The target is a DUF4446 domain-containing protein from the Parcubacteria group.

Target sequence: MFNLFRKNKKEPENLEGVLKKLKILEVNLGELSRELEELKAQSRLFFKKVGFIRYNPFLGVGGDQSFSLALLDENNDGIVITSLFSREGNRVYAKTVEKGQSSYPLSEEEKQAIEKAKGS

Starting nanobody, numbered sequentially along the chain: QVQLVESGGGLVQAGGSLRLSCAASGSIFEIIGMGWYRQAPGKQREVVATSLSEDDLNYADSVKGRFTISRDNDKNTVDLQMNNLKPEDTADYYCRAFVELEDGQMGDYWGQGTQVTVSS

The predicted pose of the binder on its target:
Amino acid sequence: MFNLFRKNKKEPENLEGVLKKLKILEVNLGELSRELEELKAQSRLFFKKVGFIRYNPFLGVGGDQSFSLALLDENNDGIVITSLFSREGNRVYAKTVEKGQSSYPLSEEEKQAIEKAKGS
Amino acid sequence: QVQLVESGGGLVQAGGSLRLSCAASGSIFEIIGMGWYRQAPGKQREVVATSLSEDDLNYADSVKGRFTISRDNDKNTVDLQMNNLKPEDTADYYCRAFVELEDGQMGDYWGQGTQVTVSS
């Protein structure tokens, strides 16, 4: 142990080994940084922002079985899905969302779902 | 696009009657449901009566037996006959419709409202 800290006339193998390991760590750190930046760039397109609203838009049979669900990425791009439950069955439709808005008319519940997703 | 136009609001004495009408116009393939909502000063908007079809009619407990909703699918109208009006019925009344558009999209539309004032 103590002999490893003494310098001799030649550069110690332990010092050379430490310097080589430091170089490997620097390379690995650079690779990890690059991979992290790439993952961060990709994650901007993930649908990680979710808003969900259950409701009953009409009086009648059933509870709040209708819903609106917004799925957005970091740019607030994505979709909003609405399921409208009625006695005659279930109707499901979706609208595109771009920057938190849609070219289709949005219901109040669809707007609320989008706002919840933006805040999530 | 779809437009809802309400009419028939006004001032009436307690115990009196009013008939509200709502006409839907535009690029309508099918009306899924129509209904009447109201909002009194300082209160949240509440559902009054809904129609999922001409024969599927539902009412809030506070108006049951006094109000009658009727829907005409040929004219795309929904009417609200309000009888035995009380000061508590004073509110802005709004028509709402869930509509399948001719392009296959689903829309949720509100009228601009009509004021009903019931004096004691």

All structures here are predicted, and every change in binding is a model's estimate rather than a measurement.

## Mutant 1

With p.Gly33Tyr + p.Met106Phe, the nanobody is less likely to bind than the starting design, by the model. Beforehand, Gly33 in CDR1 only grazes target Phe58, while Met106 in CDR3 rests against target Tyr93 and makes a backbone hydrogen bond to target Lys95. The mutant cannot be placed reliably on the target. Either new ring might crowd the interface, but their effects cannot be separated. The starting design remains the incumbent.

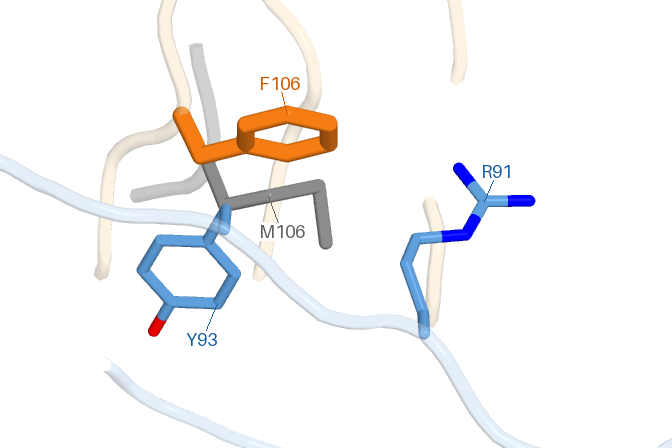
The p.Met106Phe swap, with the old side chain in gray, the new one in orange, and target Arg91 and Tyr93 in blue. Here and below, any dashes link polar atoms that lie close in one sampled model; the text goes by what most predictions agree on, which may be fewer bonds.

## Mutant 2

The CDR3 pair p.Arg96Thr + p.Phe98Thr lowers the modelled likelihood of binding. In the incumbent, Arg96 forms a salt bridge with target Glu109, and Phe98 lies against target Pro57, Phe58 and Leu84. Threonine offers neither a positive charge nor a broad nonpolar face, so both interactions may suffer, although the mutant's position is too uncertain to tell. Neither swap is kept.

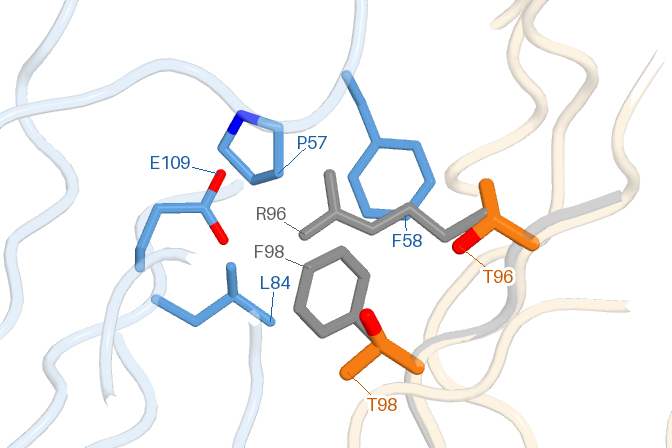
The p.Arg96Thr + p.Phe98Thr mutant laid onto the incumbent's pose, with target Pro57, Phe58, Leu84 and Glu109.

## Mutant 3

In CDR2, p.Leu52Ala + p.Tyr59Asp gives a design that the model finds more likely to bind. Ala52 keeps leucine's contact with target Phe58, and Asp59, like the tyrosine before it, only brushes target Leu59. Binder Ser53 now touches and hydrogen-bonds to target Glu88, and binder Thr50 settles against target Leu59. In exchange, framework Tyr37 loses its hydrogen bond to the backbone of target Pro57, and framework Trp110 leaves target Glu108.

The gain may come from CDR2 seating differently, though neither swap can be credited alone. Both are carried forward in the new incumbent.

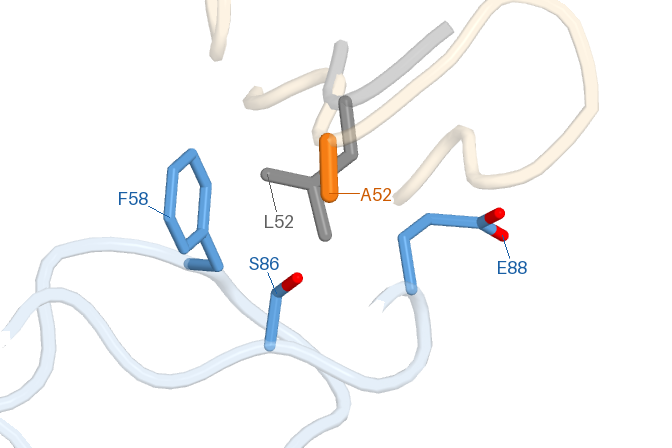
The p.Leu52Ala swap beside target Phe58, Ser86 and Glu88.

## Mutant 4

The mutant carrying p.Ile32Arg + p.Arg96Ser is far less likely to bind, by the model. The incumbent's Ile32, in CDR1, leans on target Arg91, so an arginine here could bring like charges together. Serine at binder position 96 also cannot maintain the salt bridge to target Glu109. No trustworthy complex emerges to check either explanation, and the incumbent stays.

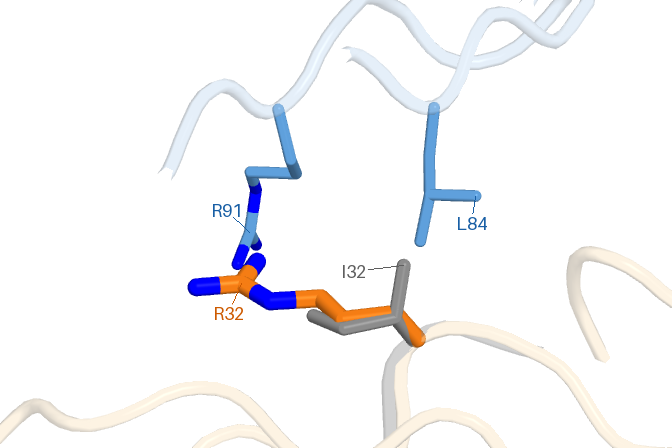
The p.Ile32Arg swap near target Leu84 and Arg91, with the mutant laid onto the incumbent's pose.

## Mutant 5

On its own, p.Asp56Gly makes predicted binding less likely. Asp56 in CDR2 pairs with target Arg87 in a salt bridge, while sitting close to the negative charge of target Glu88. Glycine hardly reaches either. Losing the bridge, or loosening the loop, apparently costs more than relieving the repulsion gains, and Asp56 is retained.

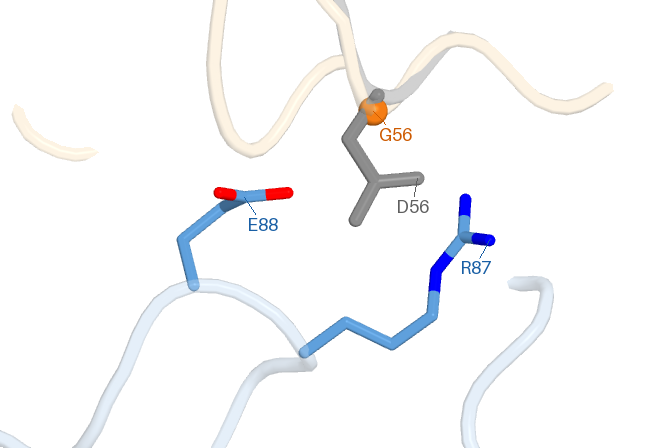
The p.Asp56Gly swap with target Arg87 and Glu88.

## Mutant 6

After p.Ala52Trp, the design is about as likely to bind as the incumbent, by the model. Alanine meets only target Phe58, whereas tryptophan also spreads over target Leu84, Ser86, Glu88, Gly89 and Asn90. Binder Asp56 takes over from Ser53 in lying against target Glu88. The wider footprint brings no predicted benefit, perhaps because much of the newly covered surface is polar. Ala52 stays.

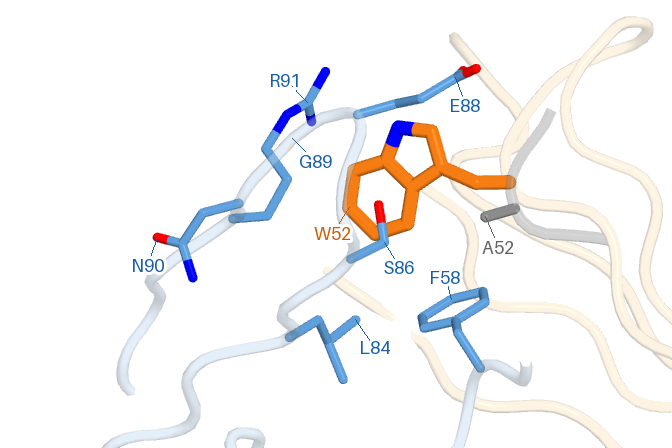
The p.Ala52Trp swap among target Phe58, Leu84, Ser86 and Glu88 through Arg91.

## Mutant 7

Combining p.Ala52Leu + p.Arg96Ser leaves the nanobody much less likely to bind in the model. The first swap restores the original leucine where alanine meets target Phe58, and the second removes the charge that pairs with target Glu109. The mutant has no dependable placement. Since the starting design forms an interface with Leu52, suspicion falls mainly on Ser96, without isolating it. Both swaps are dropped.

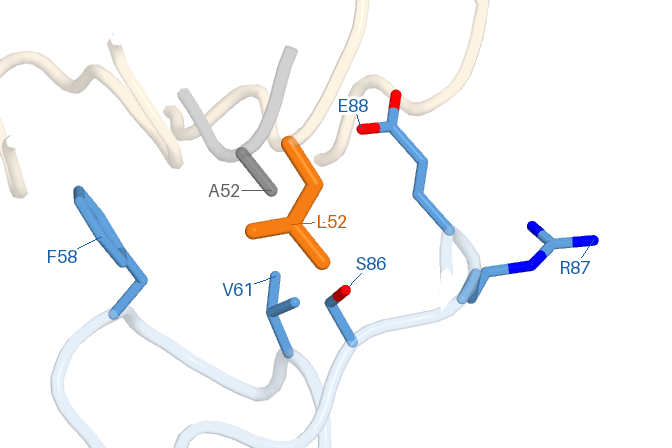
The p.Ala52Leu swap near target Phe58, Val61, Ser86, Arg87 and Glu88.

## Mutant 8

The model rates p.Ala52Met + p.Asp59Gly as less likely to bind than the incumbent. Met52 keeps the contact with target Phe58 and adds target Ser86, while Gly59 remains at the fringe of target Leu59. Binder Ser53 no longer nestles against target Glu88, but that also happens in mutant 6 without penalty, so the contacts do not explain the decline. The incumbent is unchanged.

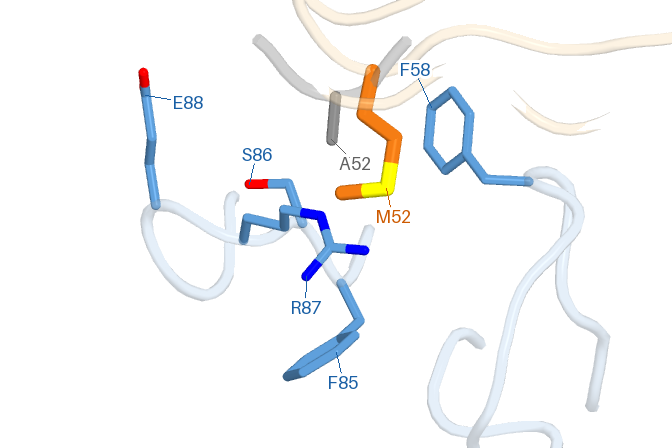
The p.Ala52Met swap with target Phe58 and Phe85 through Glu88.

## Mutant 9

The single swap p.Arg96Tyr makes binding far less likely, by the model. Tyrosine is large but neutral, so it cannot reproduce arginine's salt bridge with target Glu109, and the model finds no convincing way to seat the mutant. Mutants 2, 4 and 7 behave likewise, but here the loss of binder Arg96 stands alone. This suggests that its charge and reach anchor the interface, and arginine is kept.

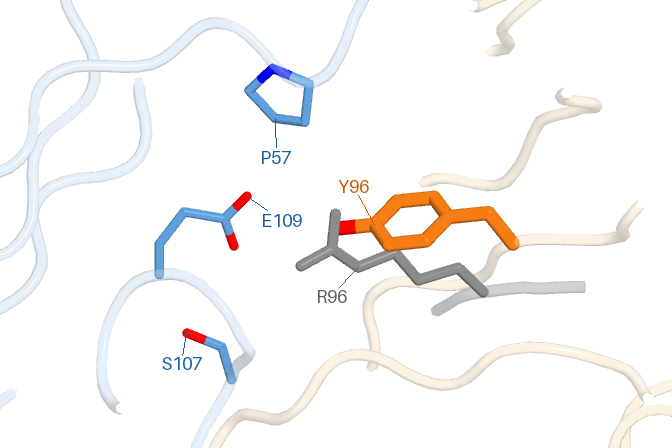
The p.Arg96Tyr swap beside target Pro57, Ser107 and Glu109.

## Mutant 10

With p.Glu100Asp in CDR3, the design is more likely to bind, according to the model. Aspartate is one methylene shorter, yet preserves glutamate's salt bridge with target Arg91, and it also touches and hydrogen-bonds to target Tyr93. Binder Ile32 gains contact with target Leu84 and Tyr93, and binder Gln105 forms a hydrogen bond to the backbone of target Ala94. The shorter acid plausibly lets both loops draw closer to the target's strands. This mutant becomes the incumbent.

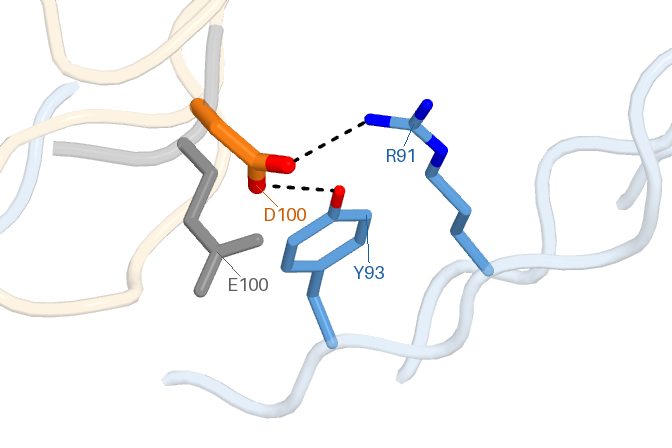
The p.Glu100Asp swap with target Arg91 and Tyr93.

## Mutant 11

The swap p.Ile32Leu leaves the modelled likelihood of binding essentially unchanged. Leucine covers target Leu84, Arg91 and Tyr93 just as isoleucine does, as might be expected of an equally sized nonpolar side chain. Binder Asp100 loses its hydrogen bond to target Tyr93, hinting that this bond alone does not account for the previous gain. The incumbent keeps Ile32.

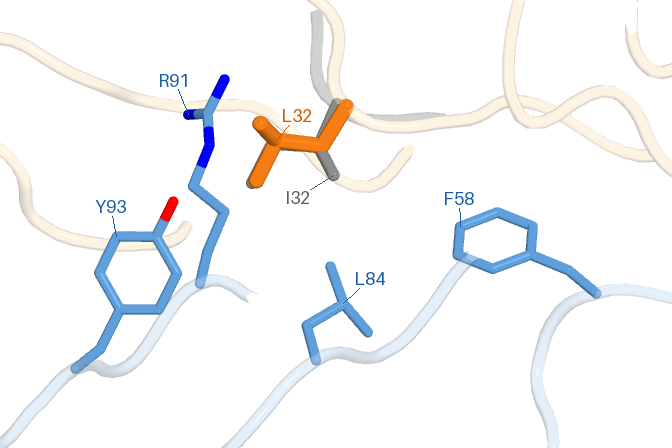
The p.Ile32Leu swap among target Phe58, Leu84, Arg91 and Tyr93.

## Mutant 12

By the model, p.Thr50Phe in CDR2 is more likely to bind. Threonine touches target Phe58 and Leu59 and hydrogen-bonds to the latter's backbone. Phenylalanine gives up that bond but meets both residues with a larger nonpolar surface, which probably suits this hydrophobic loop better. Binder Ile32 now reaches target Phe58 too, and binder Asn58 shifts its hydrogen bond from the backbone of target Leu59 to that of target Phe58. Phe50 joins the incumbent.

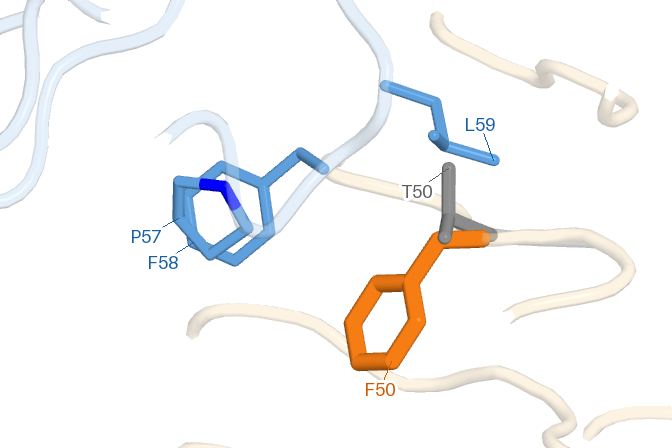
The p.Thr50Phe swap beside target Pro57, Phe58 and Leu59.

## Mutant 13

Together, p.Asn58Phe + p.Gln105Thr make the design far less likely to bind in the model. The binder's new phenylalanine in CDR2 lies against target Leu59 and Gly60 but cannot supply asparagine's hydrogen bond to the backbone of target Phe58. In CDR3, Thr105 still meets target Tyr104, but loses glutamine's contact with target Lys95 and its bond to the backbone of target Ala94. Binder Phe50 also parts from target Leu59. The lost hydrogen bonds are a plausible cause, though each swap's share is unknown, and neither is kept.

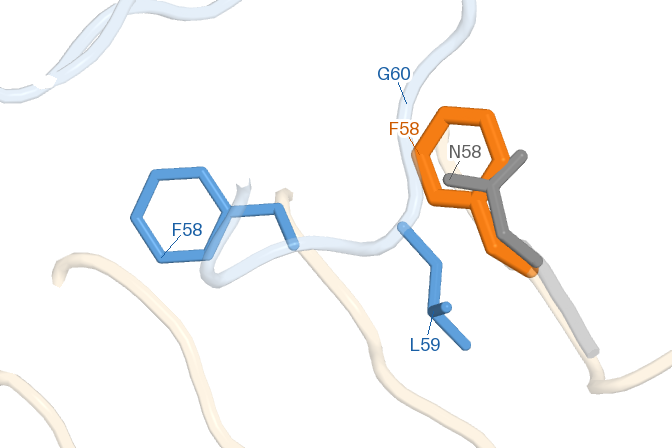
The binder's p.Asn58Phe swap with target Phe58, Leu59 and Gly60.

## Mutant 14

Introducing p.Phe50Pro yields a nanobody that is less likely to bind, by the model. Where phenylalanine covers target Phe58 and Leu59, proline makes no lasting contact. Framework Tyr37 and Val47 move against target Phe58, and Tyr37 regains its bond to the backbone of target Pro57. Meanwhile, binder Ile32 and Ala52 lose target Phe58, and Ile32 also leaves target Arg91. The rearrangement seems not to make up for the missing ring, so Phe50 stays.

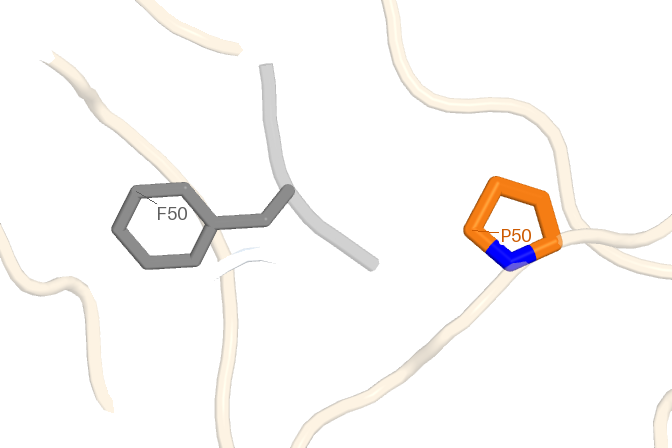
The p.Phe50Pro swap, with the old binder laid onto the new pose and no target residue near enough to draw.

## Mutant 15

With p.Ile32Glu, predicted binding becomes much less likely. Glutamate forms a salt bridge with target Arg91 but abandons isoleucine's contacts with target Phe58, Leu84 and Tyr93. Binder Glu30 loses its own bridge to that arginine, so the new pairing merely replaces an old one. Binder Phe50 and Asp100 also stop resting against target Leu59 and Tyr93, respectively. Nonpolar coverage appears to matter more here than another charge, and the incumbent stands.

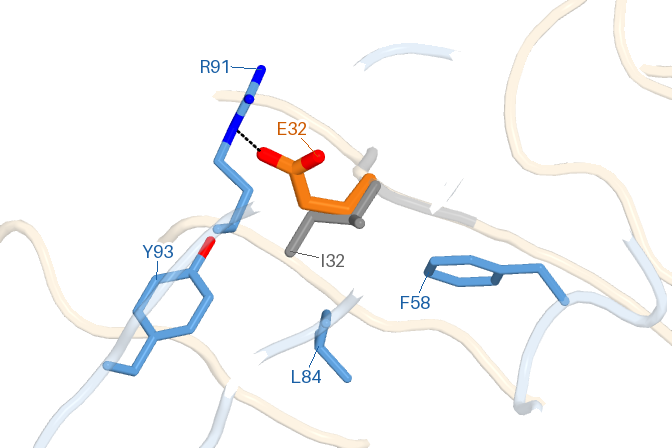
The p.Ile32Glu swap among target Phe58, Leu84, Arg91 and Tyr93.

## Mutant 16

The pair p.Phe50Asn + p.Phe98Ile is far less likely to bind, the model predicts. Asn50 still touches target Phe58 and Leu59 and adds hydrogen bonds to the backbone of target Pro57 and Leu59. Ile98 keeps target Phe58 but loses target Pro57 and Leu84. Binder Ile32 withdraws from target Phe58 and Leu84, and binder Asn58 returns its hydrogen bond to the backbone of target Leu59. The added polar bonds apparently cannot offset a thinner hydrophobic core, though neither swap is tested alone. Both are discarded.

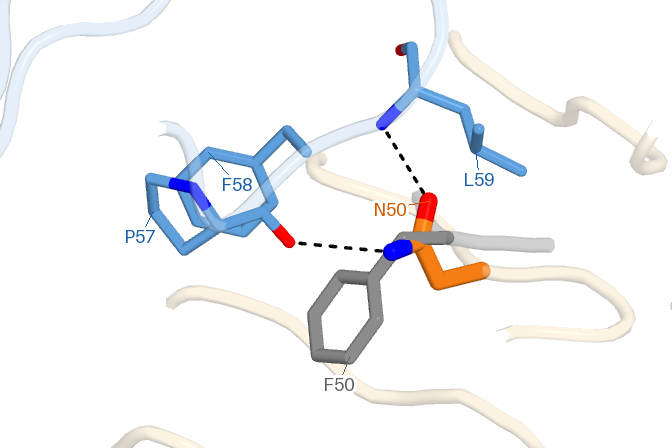
The p.Phe50Asn swap beside target Pro57, Phe58 and Leu59.

## What the predictions favor

The best design is mutant 12, carrying p.Thr50Phe + p.Leu52Ala + p.Tyr59Asp + p.Glu100Asp. By the model, it is far more likely to bind than the start, with moderate confidence in its predicted interface.

Final sequence: QVQLVESGGGLVQAGGSLRLSCAASGSIFEIIGMGWYRQAPGKQREVVAFSASEDDLNDADSVKGRFTISRDNDKNTVDLQMNNLKPEDTADYYCRAFVDLEDGQMGDYWGQGTQVTVSS

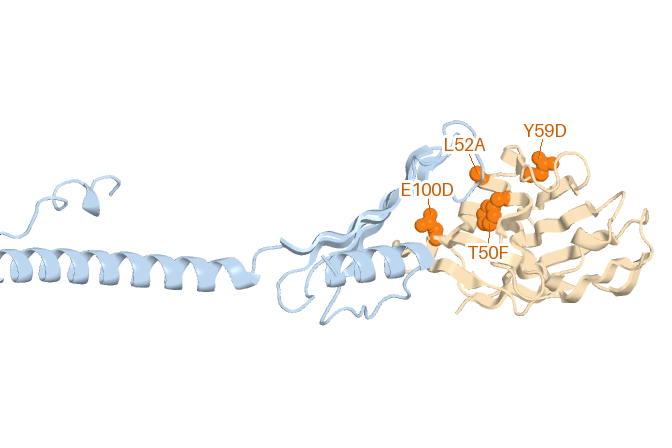
The whole final complex, with the target in pale blue, the binder in pale orange, and side chains that differ from the start as orange spheres.

The predictions favor a hydrophobic center over target Pro57, Phe58, Leu59, Leu84 and Tyr93. The binder supplies it through aromatic Phe50 and Phe98, isoleucine or leucine at position 32, and Met106, although positions 98 and 106 are changed only in pairs.

Around that center, they favor matched charges: binder Arg96 for target Glu109, and the short acid Asp100, alongside Glu30, for target Arg91. Binder Asp56 is preferred to glycine, though its bridge to target Arg87 is not among the final contacts. The amides of binder Asn58 and Gln105 reach the target's backbone and appear worth preserving. Binder position 52 accepts alanine or tryptophan, and the separate value of Asp59 is unresolved.

The changes to avoid, by the model, are replacing binder Arg96, putting a charge at position 32, removing the central aromatic rings, and giving up both backbone-binding amides together.